Substitutions in an antibody Fv modeled against a PadR-family regulator

The target is the PadR N-terminal domain-containing transcription regulator of a Chloroflexota bacterium. Its site comprises a charged loop, the flanking helices and a nearby strand.

Target sequence: MPRHKRGWSIEGGHRREKRRTPLTVALVEPALLFLINKKERHGYALITALKELGITSIHPSVVYRTLRHMEALGWIDSEWDTENVQGPPRKVFKLSEQGKAAHQTWQEELAKAQKSIHILLEPASEK

Starting Fv: VH: QVQLKESGPGLVAPSQSLSITCTVSGFSLTKYDVHWVRQPPGKGLEWLGVIWGSGSTNYNSALMSRLSINRDNSKSQVFLKLNSLQTDDTAIYYCARTYSELFFDLGYWGQGTLVTVSA VL: DIQMTQSPASLSASVGETVTITCRASENIYFSVAWYQHKQGKSPQLLVYNNNNLAEGVPSRFSGSGSGTQFSLKINSLQPEDFGSYYCQHDYNSPLTFGGGTKLEIK

A model of the two together, with the target as the first chain:
């Protein structure tokens, strides 16, 4: 279950418009681009690999919604794995040329974020 | 304890097919990728291909018309087949596994098996 | 496919010296390079993954650096056991490719 709904608002409806979005949710899209760039993967393998990246507590629906969004943007392509003789057919996701460009853009944004996060995590100045 | 061990025919005649078995232990073939790498005598390492945990494969572009990789998950075995052998297919053949899912960090290697292609 | 051009092809150095081996990728692979040591009669050994991470058990005298299309493996204070061949490999995507190798000989 996504966590973007709790953390809520003690009093007014106006404060609800600024919902708390977990940092891990914001990392899902760039992580998926990274993983699919390495190799084509089906959705379950992507969810497993996200956990290895440390992106945990993400409901599978968030991952699949992000994949659908990325597909609609033309960043990834999907094909049914017709060679799978065990269980139902599975979608396999591949990175398009537009997706390679999106991956590059995200690498730049992540480098900026890394610098900002480093500053935020520096030891507090002495009192 | 992750282990991989190659078993091959040793000597094979040209134009025939090579079959090498990689027997693994300590991990599931459905969770980890297994790569094949060879080294011809006096030459460098050459990546041959991979079977992903999903069962999909990818091959060295120069060899893909002659090369196939299959597996038997219940026997913990991965199979390399190379058709239409030539003498320059003589090499030590290795199977290898990554440490992680994130990188192709090939940290676990078999001991290698020498295959000689000679009349 | 991404090509990895490695230099030099061979290198001679004395124990205690520092050497650098370089590798160029045919396209931007960011940090996606690994380095291997291969001694005759043994299996290849992973030294460095993802550009600058030492594999477990690898001495700190080894270091990787670079980005984009240019990468280096540096070996500080050479030891007799460092004699052998060294290979870069891109791990940006599949298919993977190795560099042509560098044979390191100790004088």
């Amino acid at each position: 279950m996504p966590r973007h709904k709790r953390g809520w608002s003690i009093e007014g409806g106006h404060r609800r418009e600024k919902r708390r979005t977990p940092l891990t949710v914001a990392l899902v899209e760039p992580a998926l681009l990274f993983l699919i760039n390495k190799k084509e993967r089906h959705g379950y393998a992507l969810i497993t690999a996200l956990k290895e990246l440390g992106i945990t507590s993400i409901h599978p629906s968030v991952v699949y919604r992000t994949l659908r969004h990325m597909e609609a943007l033309g960043w990834i392509d999907s094909e049914w794995d017709t060679e799978n003789v065990q269980g139902p057919p599975r979608k396999v996701f591949k990175l398009s040329e537009q997706g390679k460009a999106a991956h590059q853009t995200w690498q730049e944004e992540l480098a900026k974020a890394q610098k900002s996060i480093h500053i935020l995590l520096e030891p507090a100045s002495e009192k | 304890q992750v282990q991989l061990k190659e078993s091959g025919p040793g000597l094979v005649a040209p134009s025939q097919s090579l079959s090498i078995t990689c027997t693994v232990s300590g991990f599931s073939l459905t969770k980890y990728d297994v790569h094949w790498v060879r080294q011809p005598p006096g030459k460098g390492l050459e990546w041959l291909g991979v079977i992903w945990g999903s069962g999909s494969t990818n091959y060295n572009s120069a060899l893909m018309s002659r090369l196939s990789i299959n597996r038997d998950n219940s026997k913990s075995q991965v199979f390399l087949k190379l058709n239409s052998l030539q003498t320059d297919d003589t090499a030590i053949y290795y199977c290898a596994r990554t440490y992680s899912e994130l990188f192709f960090d090939l940290g676990y290697w078999g001991q290698g098996t020498l295959v000689t292609v000679s009349a | 496919d991404i090509q990895m051009t490695q230099s030099p092809a061979s290198l001679s150095a004395s124990v205690g010296e520092t050497v650098t081996i370089t590798c160029r990728a045919s396209e931007n692979i960011y940090f996606s390079v690994a380095w291997y040591q291969h001694k005759q009669g043994k299996s290849p050994q992973l030294l460095v993954y993802n550009n600058n991470n030492l594999a477990e058990g690898v001495p700190s005298r080894f270091s990787g650096s670079g980005s984009g299309t240019q990468f280096s493996l540096k070996i500080n204070s050479l030891q007799p056991e460092d004699f052998g061949s060294y290979y870069c490999q891109h791990d940006y995507n599949s298919p993977l490719t190795f560099g042509g190798g560098t044979k390191l000989e100790i004088k």

Binder residues carry H: (heavy) or L: (light), and target residues have no prefix. Numbering is sequential along each chain, not by an antibody scheme. All structures and binding effects here are computed, and none has been checked by experiment.

1. The first mutant combines H:p.Ser54Asn in CDR-H2 with L:p.Asp91Ser in CDR-L3. The serine grazes His42, while the aspartate forms a salt bridge and a backbone hydrogen bond with Lys38. Predicted binding is much weaker, and no reliable pose emerges. Losing the charge opposite Lys38 is a plausible cause, although the asparagine may contribute.

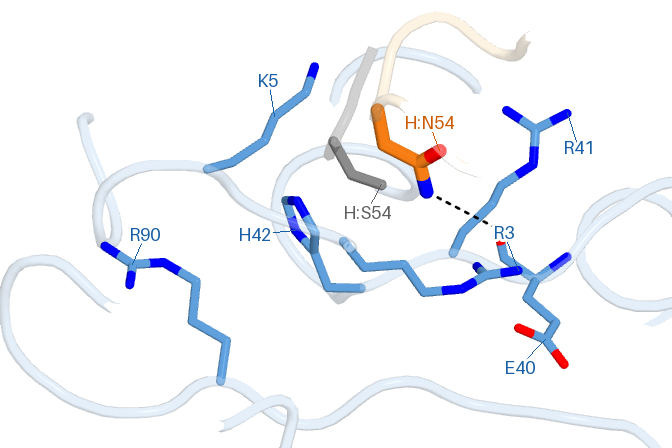
H:p.Ser54Asn near Glu40, Arg41 and His42, with the old side chain gray, the new one orange and target residues blue. Dashes in these pictures mark polar contacts in a single prediction; the discussion ignores those that don't recur across predictions.

2. H:p.Glu101Thr accompanies L:p.Asp91Glu. In CDR-H3, H:Glu101 forms salt bridges with Lys39 and Arg41 and a backbone hydrogen bond with Glu52, while L:Asp91 holds Lys38. Predicted affinity falls sharply, leaving the pose uncertain. Threonine cannot form salt bridges, and glutamate keeps the charge of L:Asp91 but extends its reach, so either could be responsible.

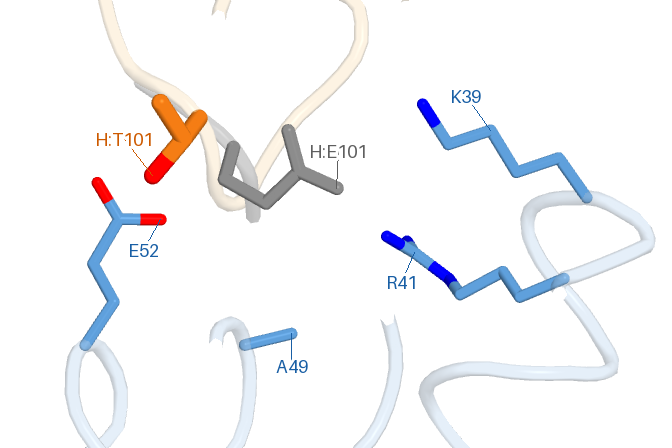
H:p.Glu101Thr overlaid on the earlier pose, near Lys39, Arg41 and Glu52.

3. H:p.Asp33Ser in CDR-H1 is paired with L:p.Ser32Arg in CDR-L1. The aspartate forms a salt bridge with Lys39, and the serine lies at the edge of Lys38. The calculation strongly disfavors the pair and cannot place the Fv reliably. Removing an acid and adding a base probably both suit these lysines poorly.

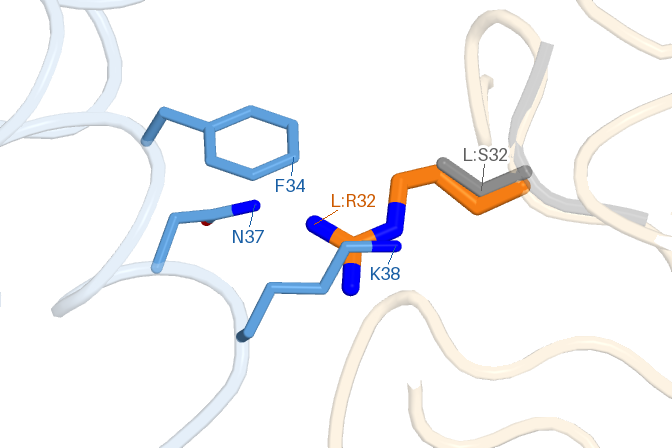
L:p.Ser32Arg overlaid on the earlier pose, near Phe34, Asn37 and Lys38.

4. H:p.Ser100Asn and H:p.Phe104Tyr both alter CDR-H3, where the serine brushes Glu52 and the phenylalanine rests against Lys38 and Lys39. Predicted affinity is far lower, with no dependable complex. Both replacements add polar bulk, which this loop may be unable to accommodate.

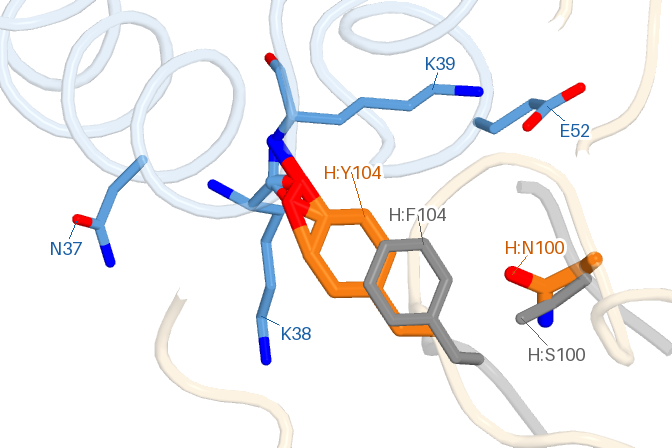
H:p.Ser100Asn and H:p.Phe104Tyr beside Lys38, Lys39 and Glu52.

5. H:p.Ser54Lys alone replaces the serine that skims His42. It is predicted to impair binding severely, and the binding mode becomes unclear. A long cationic side chain may be crowded here or repelled by nearby Arg41.

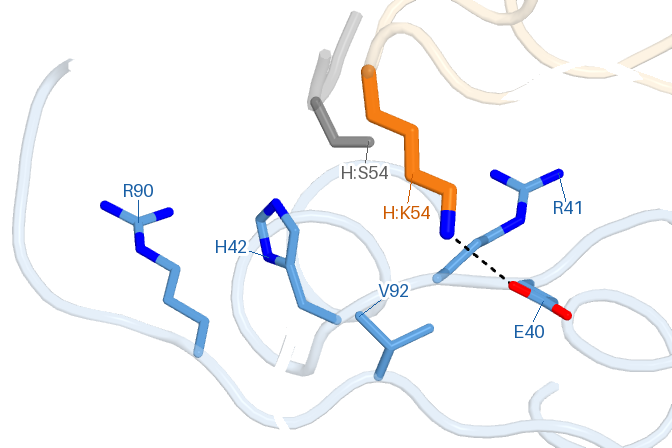
H:p.Ser54Lys near Glu40, Arg41, His42 and Arg90.

6. L:p.Tyr92Met changes a CDR-L3 residue that lies against Asn37 and makes a backbone hydrogen bond with it. Predicted binding is far weaker, with no trustworthy arrangement of the chains. Methionine retains the backbone groups, so the flat ring or its hydroxyl probably matters.

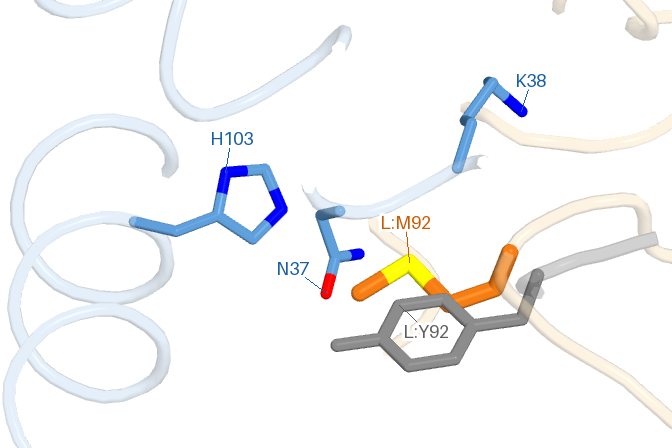
L:p.Tyr92Met near Asn37, Lys38 and His103.

7. H:p.Glu101Gln and L:p.Tyr92Asp replace the acid that pairs with Lys39 and Arg41 and the ring that meets Asn37. Predicted affinity falls steeply, and the pose is unresolved. Glutamine preserves shape without charge, but the tyrosine's loss could suffice, as mutant 6 suggests.

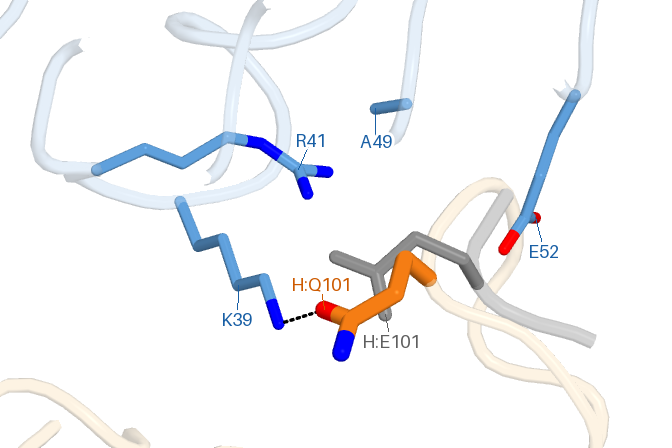
H:p.Glu101Gln near Lys39, Arg41 and Glu52.

8. L:p.Asp91Ile puts a branched hydrocarbon in place of the acid paired with Lys38. The calculation heavily disfavors it and yields no credible complex. Together with the serine and glutamate mutants, this single substitution suggests that both the charge and the short reach of aspartate matter.

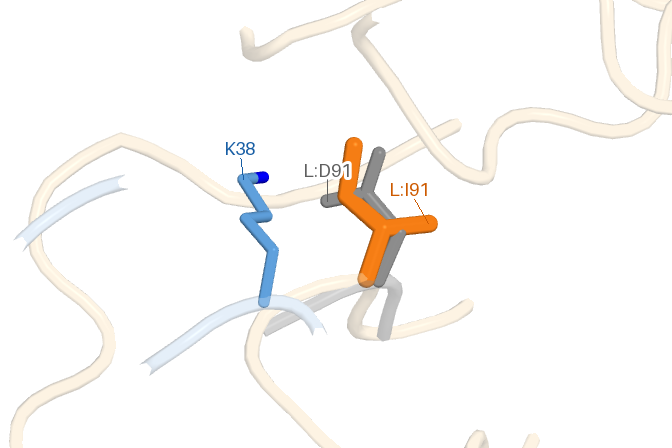
L:p.Asp91Ile opposite Lys38.

9. H:p.Asp33Ser returns, now with L:p.Ser32Tyr. The original residues form a salt bridge with Lys39 and lightly touch Lys38, respectively. Predicted affinity is much lower, again without a settled pose. The loss of H:Asp33, shared with mutant 3, is a likely cause, but both mutants also enlarge L:Ser32.

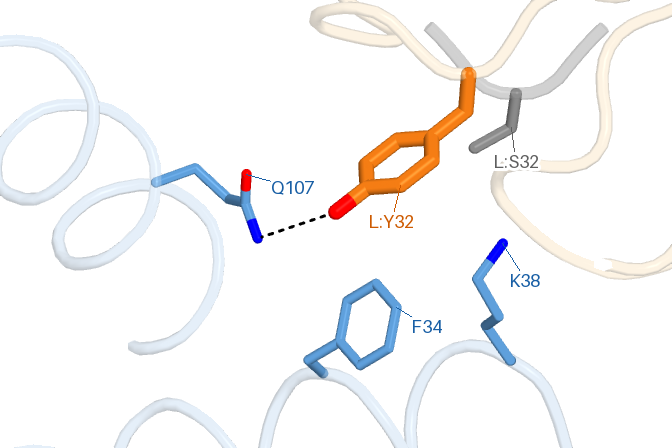
L:p.Ser32Tyr near Phe34, Lys38 and Gln107.

10. H:p.Phe104Leu is combined with L:p.Ala55His in CDR-L2. The phenylalanine contacts Lys38 and Lys39, whereas the alanine has no persistent target contact. Predicted binding is stronger, and this mutant becomes the running best. Leucine keeps both lysine contacts, and histidine makes no lasting ones. Elsewhere, H:Ser54 gains a hydrogen bond to Glu40 and contact with Val92, and H:Arg71 forms a salt bridge with Glu83, while H:Glu101 loses its backbone bond to Glu52. The smaller leucine may let the Fv settle differently, though neither substitution is tested alone.

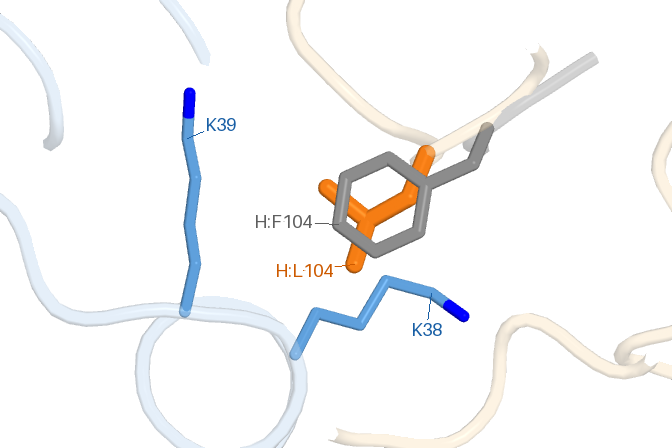
H:p.Phe104Leu beside Lys38 and Lys39.

11. H:p.Ser56Val in CDR-H2 and L:p.Asn93Ser in CDR-L3 are added to that design. The serine hydrogen-bonds to Glu40, and the asparagine lies against Asn37. The pair is predicted to impair binding greatly and is discarded. Valine touches Glu40 without a hydrogen bond, and L:Ser93 scarcely reaches Asn37. Glu40 also loses its bond to H:Ser54 and its contact with H:Trp52, so leaving this carboxylate without polar partners is probably costly.

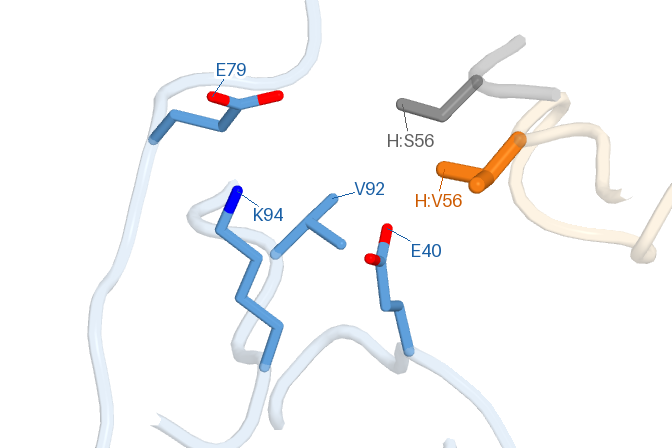
H:p.Ser56Val near Glu40, Val92 and Lys94.

12. H:p.Ser54Val is paired with L:p.Leu96Ile in CDR-L3. The serine bonds to Glu40 and touches Val92, while the leucine has no consistent target contact. Predicted affinity rises, and both substitutions enter the running best. Valine nestles against Arg41, His42 and Val92, and isoleucine remains out of steady contact. H:Trp52 loses contact with Glu40, and H:Leu104 with both lysines. A compact nonpolar group may fill this spot better than serine, asparagine or lysine, although an indirect effect of the isoleucine is possible.

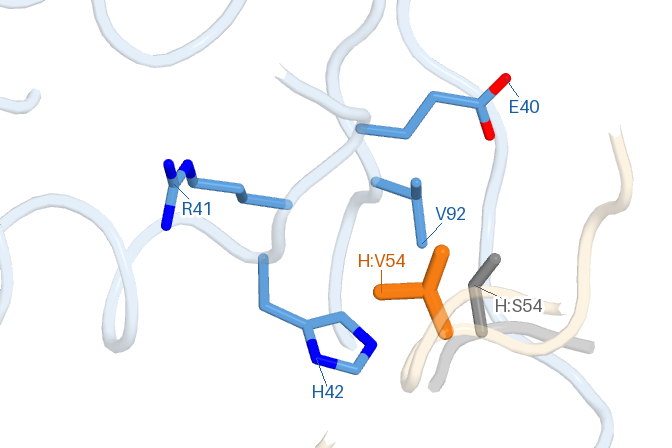
H:p.Ser54Val among Glu40, Arg41, His42 and Val92.

13. H:p.Leu102Ala shortens a CDR-H3 side chain that touches Ala49, Glu52 and Leu53. The calculation favors it, making this the running best. Alanine keeps those contacts and adds backbone hydrogen bonds with Arg41 and Glu52. Its neighbor H:Glu101 regains the backbone bond to Glu52 and now meets Thr48 and Ala49. Less bulk apparently lets the loop approach the helix more closely.

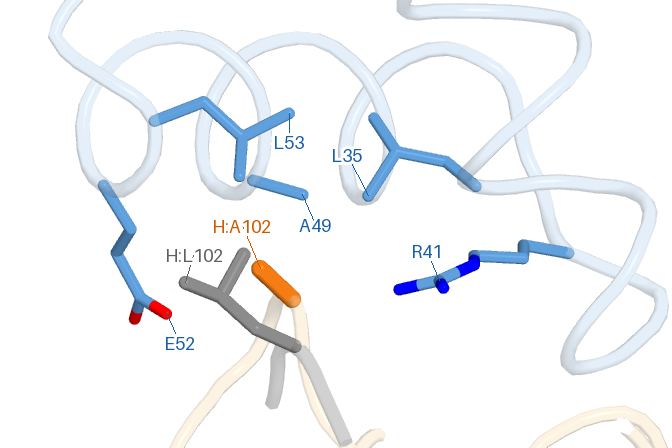
H:p.Leu102Ala near Arg41, Ala49, Glu52 and Leu53.

14. L:p.Tyr30Glu replaces a CDR-L1 ring that leans on Gln107. Predicted binding is much weaker, no convincing pose remains, and the running best stands. Glutamate probably cannot reproduce the broad contact of the ring against this helix.

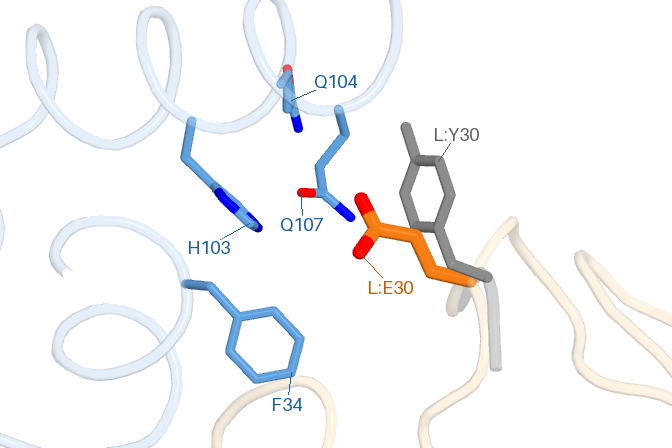
L:p.Tyr30Glu overlaid on the earlier pose, near Phe34, His103 and Gln107.

The best design overall is mutant 13, which carries H:p.Ser54Val, H:p.Leu102Ala, H:p.Phe104Leu, L:p.Ala55His and L:p.Leu96Ile. Its interface is modeled with confidence, and its predicted affinity is far higher than that of the starting Fv.

Final Fv: VH: QVQLKESGPGLVAPSQSLSITCTVSGFSLTKYDVHWVRQPPGKGLEWLGVIWGVGSTNYNSALMSRLSINRDNSKSQVFLKLNSLQTDDTAIYYCARTYSEAFLDLGYWGQGTLVTVSA VL: DIQMTQSPASLSASVGETVTITCRASENIYFSVAWYQHKQGKSPQLLVYNNNNLHEGVPSRFSGSGSGTQFSLKINSLQPEDFGSYYCQHDYNSPITFGGGTKLEIK

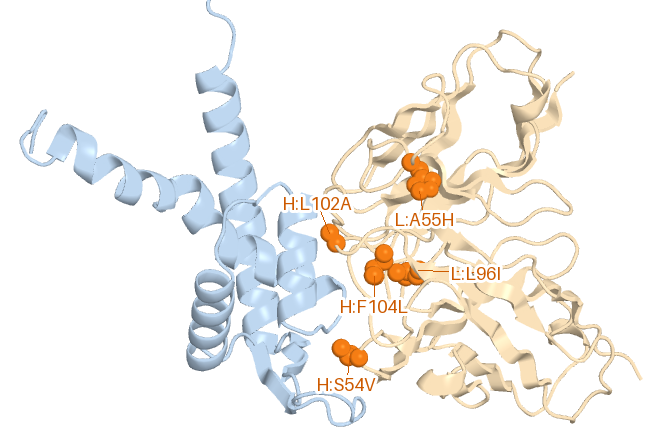
The final complex, with the target pale blue, the binder pale orange and side chains that differ from the start as orange spheres.

The predictions favor short acids opposite the target's paired lysines, L:Asp91 for Lys38 and H:Asp33 for Lys39, and a hydrogen-bonding partner such as H:Ser56 for Glu40. They also support keeping H:Glu101, although it is only changed alongside other residues and its final contacts are packing and backbone bonds rather than salt bridges. Aromatic rings suit the helical edge, with L:Tyr92 against Asn37 and His103, and L:Tyr30 against Gln107. In the final model, H:Trp52 also covers Lys39, and H:Phe103 meets Phe34 and Leu53.

Compact nonpolar side chains are favored elsewhere: H:Ala102 against Ala49 and Leu53 and, on evidence from paired substitutions, H:Val54 by His42 and Val92 and H:Leu104 by Lys38. The calculations argue against removing the acids or tyrosines, placing lysine at H:54 and, less certainly, adding bulk at L:32.